User: The target is the Lin1244/Lin1753-like N-terminal domain-containing protein from uncultured Merdimonas sp.

Target sequence: MARPQCDGLSYFPFDVDFFSDRKIKIIRGSEYGTDAIIIYIYLLCEIYKGKGYYIAYDDDLVCCASADTGVPEGKTRQIVQLLASKSLFDNTRFSADNLLTAASIQTRYQEAKKSTK

Starting minibinder: SREEELFEKLLEKIKEAVEELKEENEEDEELREKLEEFSEEVEREFREAFKEGASADELSDILNELYVEYELPLEFVAEFIRIFRKYEAELNQ

Modelled complex:
């Protein structure tokens, strides 16, 4: 049986200035290089197609992200910690609650739901 | 039944959290009204869904839709998620 009640998004707003964002430049320039960008975009997709506001950070998510992107699990975990430390994901929600989310993610989900009425 | 007791506990914890958040935000009348309406709608939709046999996943989806509808701040959403996780954990014991 498919997901009967939770309808995430099939597409979401993506800023044309994505690569001009200072935080994005910092993670691209990290030791993880473009893998940091790929993981960030992957996680945004997983969030928006599911609950839209957040995704639980656990071993299953890391395993799936690794399988889908080709980035090893250990590197994936390190990248997620970097993303939270640079506030691309809310660091408090990540460290205290094992959640990947941010205020900007919530705002963009709300805007996308309005567009798909 | 045990399921009914856990469900009633879930609703009680959500109502308690709403009252605490309202107390923490005394000066924001719009937010306080929003939280009260959220609480009332959660109870209404949860009771209807539970009566019809809704799973924990279905209740979680209802709660998520209400977070979006009421545009709740992230820190408030996180508190309700913590409450719901305790409910899920108790169901699985």
């Amino acid at each position: 049986m498919a997901r009967p009640q939770c309808d995430g998004l099939s597409y979401f707003p993506f800023d044309v200035d994505f690569f001009s964002d200072r935080k994005i430049k910092i993670i691209r320039g990290s030791e993880y290089g473009t893998d940091a960008i790929i993981i960030y975009i992957y996680l945004l997709c997983e969030i928006y197609k599911g609950k839209g506001y957040y995704i639980a950070y656990d071993d299953d998510l890391v395993c799936c992200a690794s399988a889908d992107t080709g980035v090893p699990e250990g590197k994936t975990r390190q990248i997620v910690q970097l993303l939270a430390s640079k506030s691309l994901f809310d660091n408090t929600r990540f460290s205290a609650d094992n959640l990947l989310t941010a205020a900007s993610i919530q705002t963009r989900y709300q805007e996308a739901k309005k567009s798909t009425k | 039944s045990r399921e009914e007791e856990l469900f009633e506990k879930l609703l009680e914890k959500i109502k308690e959290a709403v009252e605490e958040l309202k107390e923490e935000n005394e000066e924001d009348e719009e937010l306080r009204e929003k939280l009260e309406e959220f609480s009332e709608e959660v109870e209404r939709e949860f009771r209807e869904a539970f009566k019809e046999g809704a799973s924990a996943d279905e209740l979680s989806d209802i709660l998520n839709e209400l977070y979006v509808e009421y545009e709740l701040p992230l820190e408030f959403v996180a508190e309700f998620i913590r409450i719901f996780r305790k409910y899920e954990a108790e169901l699985n014991q």

Advisor: Every structure and binding outcome here is a computed prediction rather than a measurement.

User: What does V77S+A78F do to the binder?

Advisor: This mutant is predicted to bind more tightly and becomes the baseline. Both positions lie in binder helix 4. Val77 packs against target Tyr53, whereas Ser77 hydrogen-bonds to it. Ala78 reaches only target Arg93, but Phe78 also contacts Tyr53, Leu99, Thr101 and Gln106, plausibly filling space that a methyl group cannot.

The binder shifts too. Its Val68 moves off target Tyr53 and gains Lys113, its Leu72 backbone hydrogen-bonds to target Gln110, and its Leu74 meets Tyr53. Binder Asn64 and Tyr67 stop packing on target Lys51 and Tyr53, respectively. Neither mutation can be credited separately.

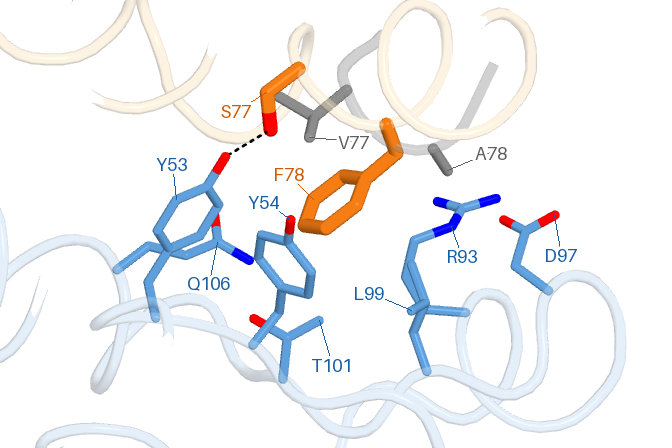
V77S+A78F near target Tyr53, Arg93, Leu99, Thr101 and Gln106, with old side chains gray, new ones orange and target residues blue. The close-ups each come from a single predicted structure, whose polar contacts are dashed; some don't hold up in repeat predictions, and the text doesn't count them.

User: What about L74I?

Advisor: It is predicted to bind far more weakly, with no reliable docked structure. Leu74, in binder helix 4, rests against target Tyr53, Gln106 and Gln110. Isoleucine is equally large but branches closer to the backbone, so shape seems to matter here beyond hydrophobicity.

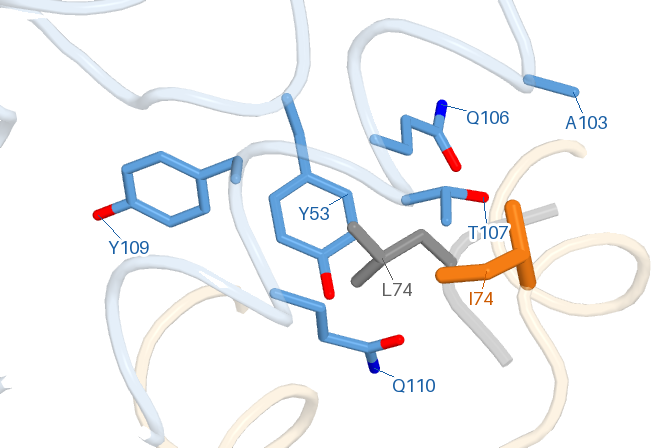
L74I beside target Tyr53, Gln106 and Gln110.

User: And E65D+E71D?

Advisor: Predicted binding is about the same, so the baseline stays. In binder helix 3, Asp65 picks up target Arg3 but, like Glu65, sits near the similarly charged target Asp7. In the following loop, Glu71 only grazes target Lys114 and Lys117, while Asp71 forms a salt bridge with Lys114. Binder Asp57 also pairs with target Lys51, and binder Asn64 hydrogen-bonds to target Tyr109, without evident benefit.

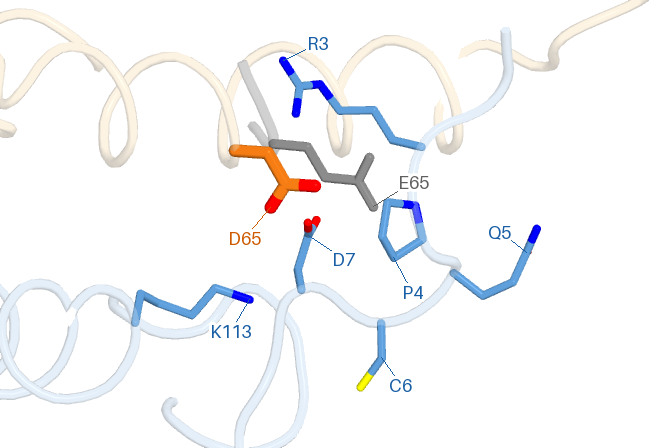
E65D near target Arg3, Cys6 and Asp7.

User: How does R32I+N64S fare?

Advisor: The mutant is expected to bind about as tightly as the baseline and is not kept. Position 32, in binder helix 2, has no lasting target contact with either residue. In helix 3, Asn64 hydrogen-bonds to the backbone of target Lys51, while the shorter Ser64 merely brushes target Asp7. That bond appears dispensable.

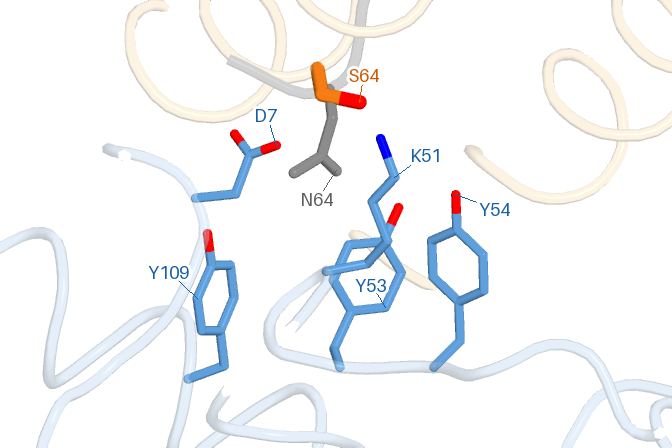
N64S near target Asp7, Lys51 and Tyr53.

User: What does E71D do alone?

Advisor: It leaves predicted binding essentially unchanged. Binder Asp71 again turns a glancing contact into a salt bridge with target Lys114. Such a pair may gain little because both charges already interact well with water.

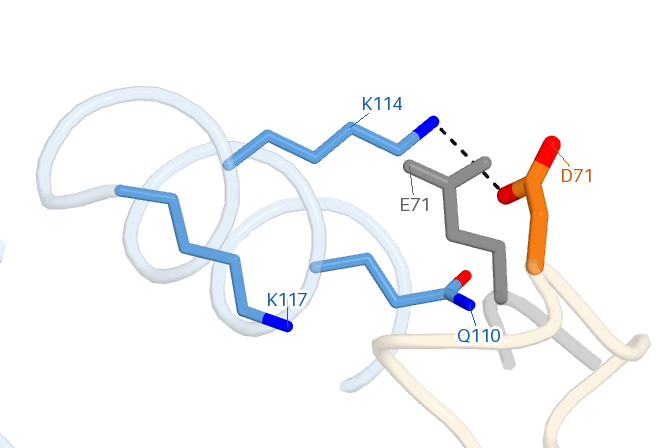
E71D near target Gln110, Lys114 and Lys117.

User: And E65D alone?

Advisor: Again, predicted binding barely moves. Shortening the binder's side chain leaves its negative charge near target Asp7, so any repulsion presumably remains.

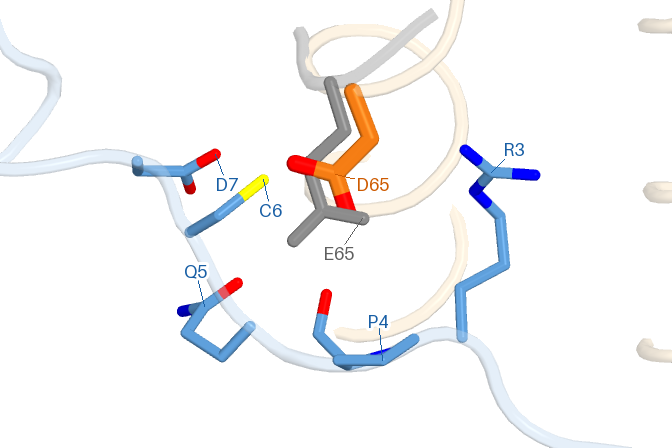
E65D beside target Arg3, Cys6 and Asp7.

User: What happens with R85Q?

Advisor: The mutant is predicted to bind much more weakly and has no dependable pose. Arg85, in binder helix 4, hydrogen-bonds to the backbone of target Asp97 and lies against Leu99. Glutamine can donate hydrogen bonds too, but it is shorter and neutral, which suggests that arginine's reach or charge is needed.

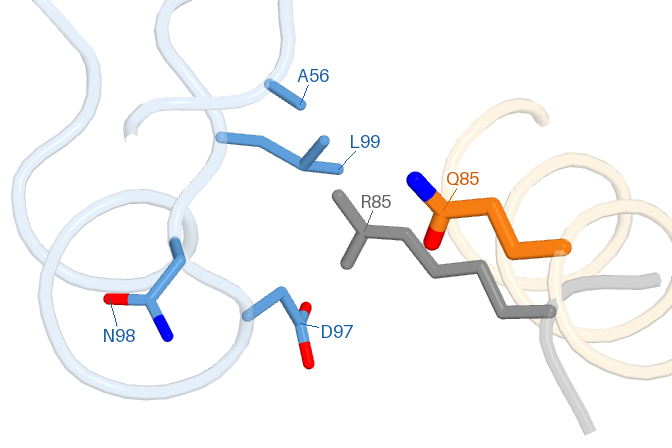
R85Q near target Asp97, Asn98 and Leu99.

User: What about E71Q+L72A?

Advisor: Far weaker binding is predicted, and the binder's placement becomes uncertain. In this binder loop, Glu71 offers a negative charge near target Lys114 and Lys117, and the Leu72 backbone hydrogen-bonds to target Gln110. Alanine retains the backbone groups, but the leucine side chain may help position them. The lost charge could also be responsible.

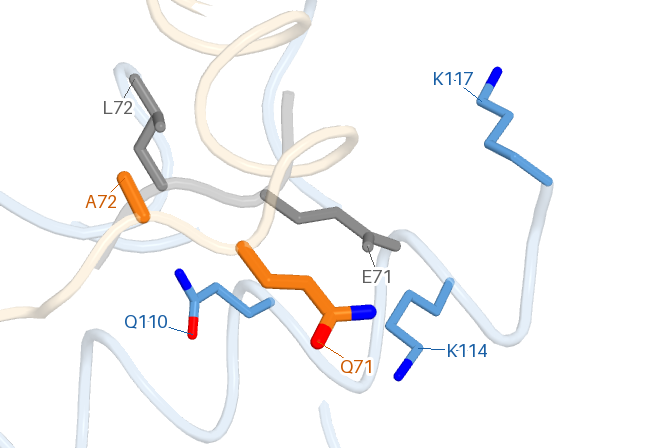
E71Q+L72A near target Gln110, Lys114 and Lys117.

User: How about L74K+R82H?

Advisor: This pair is predicted to bind far more weakly, without a convincing complex. Lysine puts a charge where binder Leu74 packs against target Tyr53, Gln106 and Gln110. Binder Arg82, in helix 4, forms a salt bridge with target Asp97 despite the nearby positive charge of target Arg93, and the shorter, mostly neutral histidine probably cannot replace it. Either mutation could explain the loss.

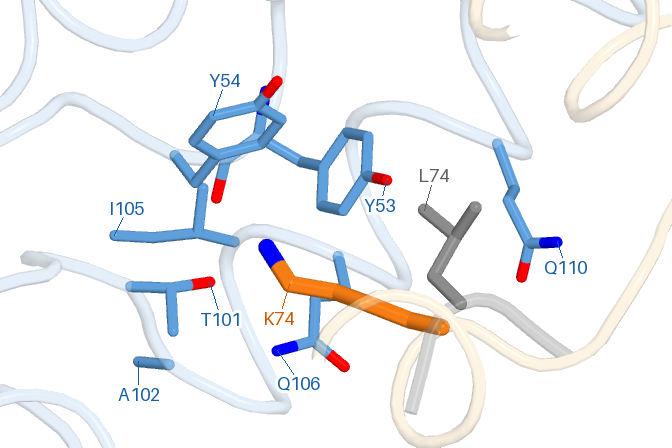
L74K, with the mutant laid onto the baseline's pose, near target Tyr53, Gln106 and Gln110.

User: What does E75D do?

Advisor: No appreciable change in binding is predicted. Either acid at this spot in binder helix 4 only skims target Gln106. Binder Arg82 loses its packing against target Asp97, at no apparent cost.

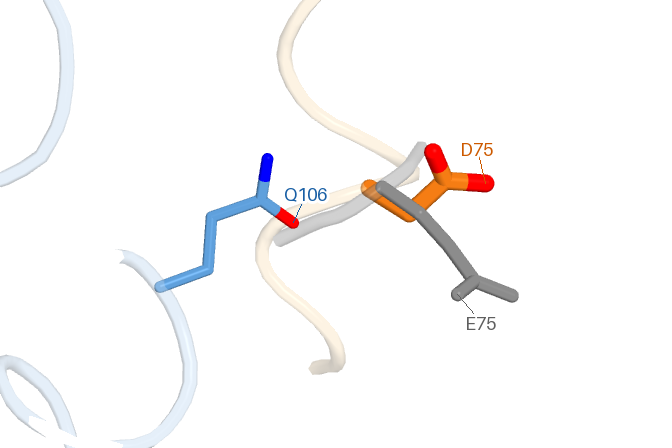
E75D beside target Gln106.

User: And V68H+I81Y?

Advisor: It is predicted to bind more weakly, and no trustworthy pose emerges. Val68, in binder helix 3, contacts target Tyr109 and Lys113, while Ile81, in helix 4, contacts target Tyr54 and Leu99. Both replacements are bulkier and more polar, so either might crowd a site suited to an aliphatic side chain.

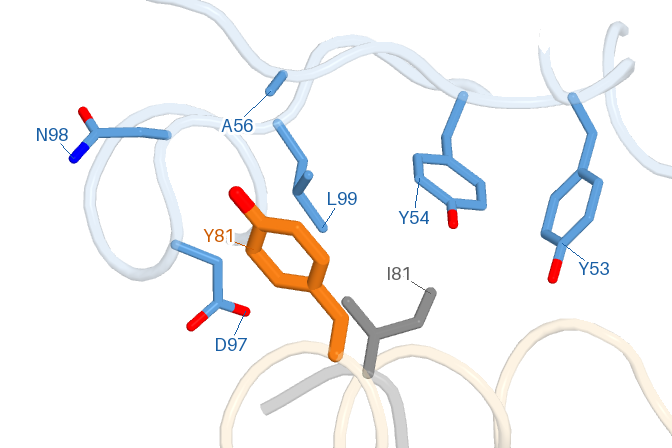
I81Y near target Tyr53, Tyr54 and Leu99.

User: What about L72Y+R85M?

Advisor: The prediction is for much weaker binding, with no settled arrangement. Methionine cannot donate the hydrogen bond that binder Arg85 makes to the backbone of target Asp97, which fits the R85Q result. Tyrosine might also disturb the binder loop where the Leu72 backbone meets target Gln110, so the cause is not isolated.

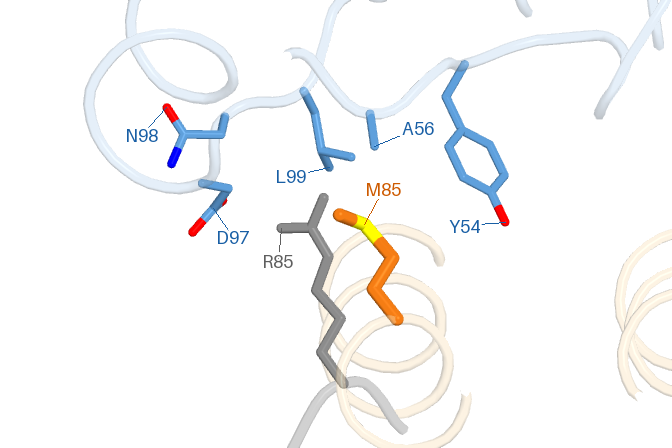
R85M near target Tyr54, Asp97 and Leu99.

User: How does L72F+F78Y fare?

Advisor: It is predicted to bind far more weakly and does not dock reliably. Binder Phe78 sits among target Tyr53, Arg93, Leu99, Thr101 and Gln106, where an added hydroxyl may lack room or a partner. The ring at binder position 72 could instead be upsetting the backbone bond to target Gln110.

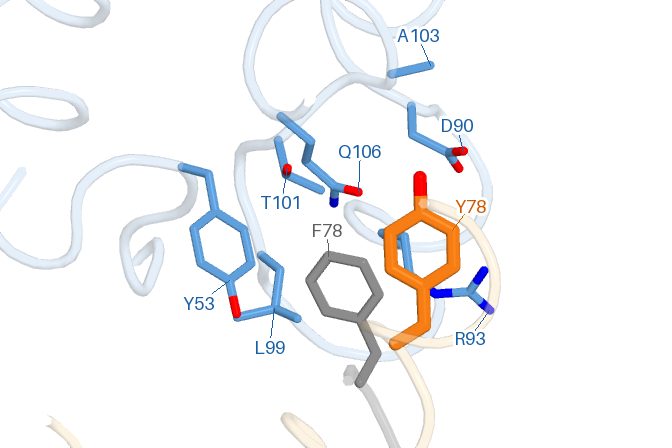
F78Y among target Tyr53, Arg93, Leu99, Thr101 and Gln106.

User: And L74Y+F78Q?

Advisor: Here the binder is expected to bind much more weakly, with its position unresolved. Binder Leu74 and Phe78 both pack against target Tyr53 and Gln106. A bulky ring at 74 and a polar amide at 78 probably spoil that shared hydrophobic patch, though their effects cannot be separated.

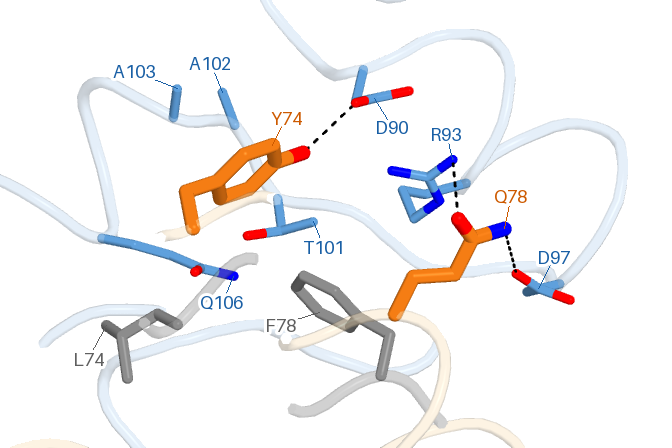
L74Y+F78Q near target Arg93, Thr101 and Gln106.

User: What happens with F46L+N64S?

Advisor: This mutant is predicted to bind more tightly and is the new baseline. Position 46, in binder helix 2, makes no sustained target contact before or after. Ser64 gives up the hydrogen bond to the backbone of target Lys51 and lightly touches Tyr54, while binder Asp61 is no longer close to the like charge of target Asp7.

That relief may help, but the contacts explain little. N64S brings no gain alongside R32I, so Leu46 may contribute by altering the binder's internal packing.

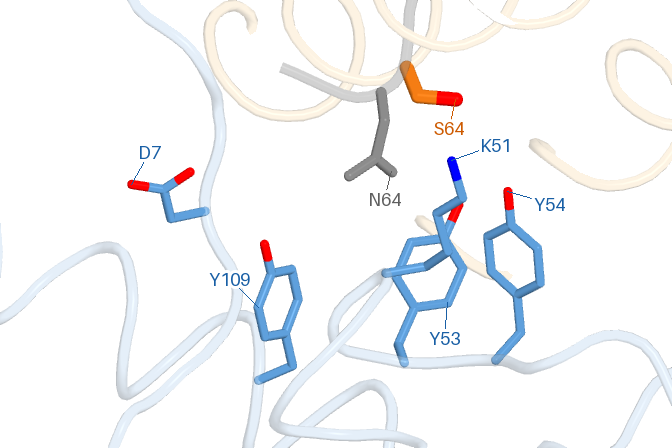
N64S near target Asp7, Lys51 and Tyr54.

User: What about E65M+F78Y?

Advisor: Binding is predicted to be far weaker, and no credible pose is found. In this baseline, binder Glu65 packs against target Cys6, and the site around binder Phe78 includes target Tyr54. Tyr78 now appears in two mutants with large predicted losses, making its hydroxyl a suspect, although Met65 could contribute.

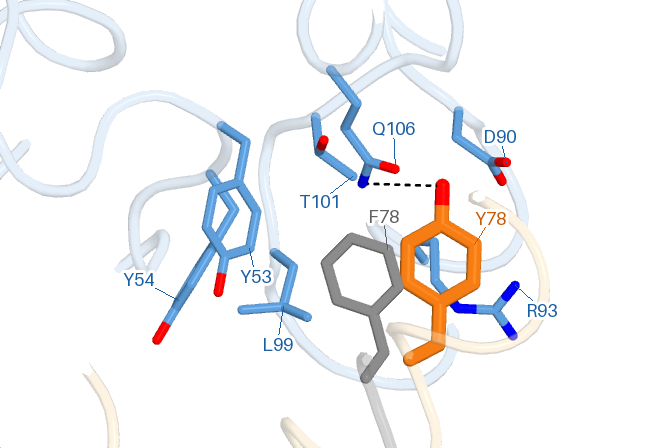
F78Y among target Tyr53, Tyr54, Arg93, Leu99 and Gln106.

User: And L72V+L74W?

Advisor: The pair is predicted to bind much more weakly, leaving the docking uncertain. Tryptophan may not fit binder Leu74's place against target Tyr53, Gln106 and Gln110, consistent with the losses accompanying the other replacements there. Valine could also alter the binder loop that hydrogen-bonds to Gln110.

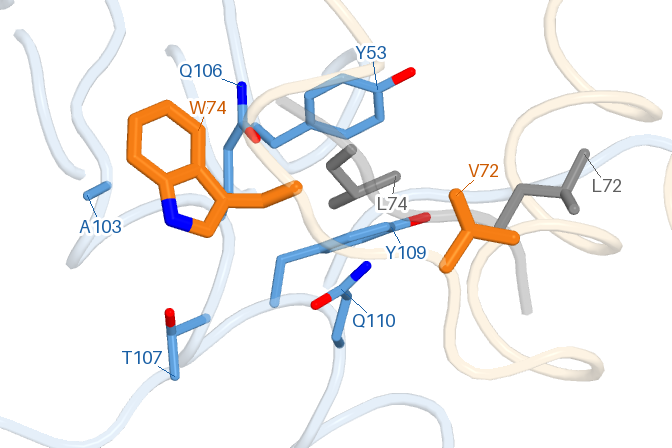
L72V+L74W near target Tyr53, Gln106 and Gln110.

User: How about E65M+L72I?

Advisor: Predicted binding is on a par with the baseline, which stays. Binder Met65 contacts target Arg3 instead of Cys6, binder Ile72 preserves the backbone bond to target Gln110, and binder Asp57 gains a salt bridge with target Lys51. Since methionine is tolerated here, F78Y is the likelier cause of the loss in E65M+F78Y.

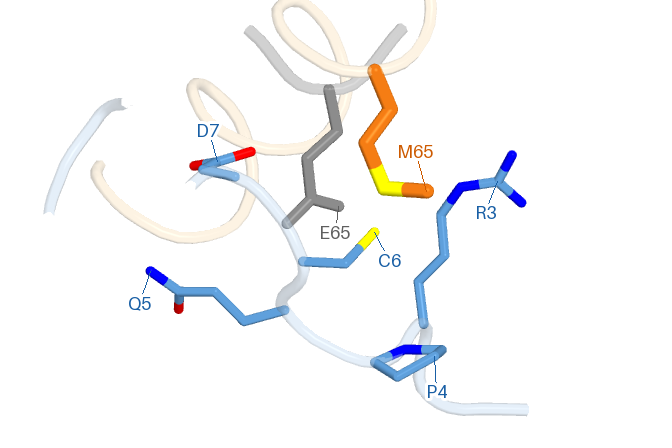
E65M near target Arg3, Cys6 and Asp7.

User: What does Y67F do?

Advisor: It is predicted to bind more tightly and becomes the baseline. Neither Tyr67 nor Phe67, in binder helix 3, holds a steady target contact, so the effect is presumably indirect. Removing the hydroxyl may let the helix settle differently: binder Asp57 pairs with target Lys51, binder Asp61 packs against target Cys6, and binder Ser64 hydrogen-bonds to target Tyr53. Meanwhile, binder Ile81 loses touch with target Leu99.

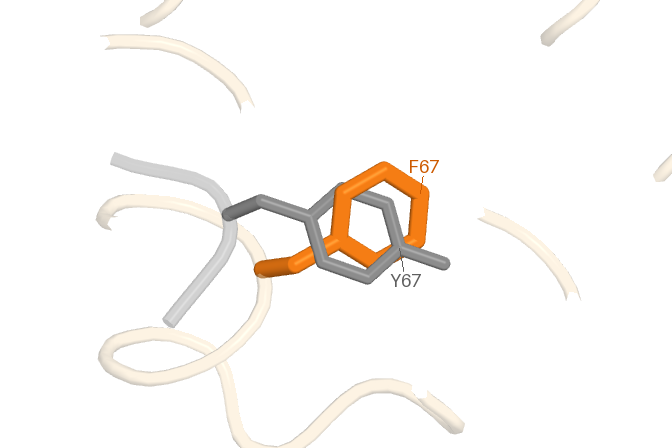
Y67F, with no target residue close enough to be drawn.

User: Which design is best overall?

Advisor: The one carrying F46L+N64S+Y67F+V77S+A78F. It is predicted to bind far more tightly than the starting minibinder, and its interface is modelled with confidence.

Final sequence: SREEELFEKLLEKIKEAVEELKEENEEDEELREKLEEFSEEVERELREAFKEGASADELSDILSELFVEYELPLEFSFEFIRIFRKYEAELNQ

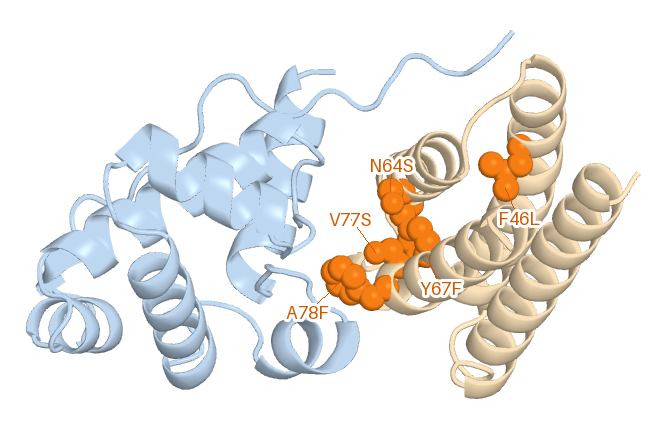
The whole final complex, with the target pale blue, the binder pale orange and side chains that differ from the start as orange spheres.

User: What does this target want from a binder?

Advisor: The predictions favor a closely fitted hydrophobic patch on binder helix 4. Leu74 meets target Tyr53, Gln106 and Gln110, and Phe78 occupies the site lined by target Tyr53, Tyr54, Arg93, Leu99, Thr101 and Gln106. Small hydroxyl side chains, binder Ser64 and Ser77, hydrogen-bond to target Tyr53, while the aliphatic binder residues Val68 and Ile81 cover target Tyr109 and Tyr54, respectively.

Around that patch, they favor Arg85 for the backbone of target Asp97, with binder Arg82 pairing with its side chain. Leucine or isoleucine at binder position 72 keeps the backbone bond to target Gln110, and binder Asp57 and Asp61 complement target Lys51. Away from direct contact, Phe67 helps, and Leu46 may.

The clearest things to avoid are replacing binder Leu74, even with isoleucine, or Arg85. Polar groups at 78 and bulkier residues at 68 or 81 also look unfavorable, though that evidence comes from paired mutations. Swapping glutamate for aspartate at binder positions 65, 71 or 75 makes little predicted difference, even when it adds a salt bridge.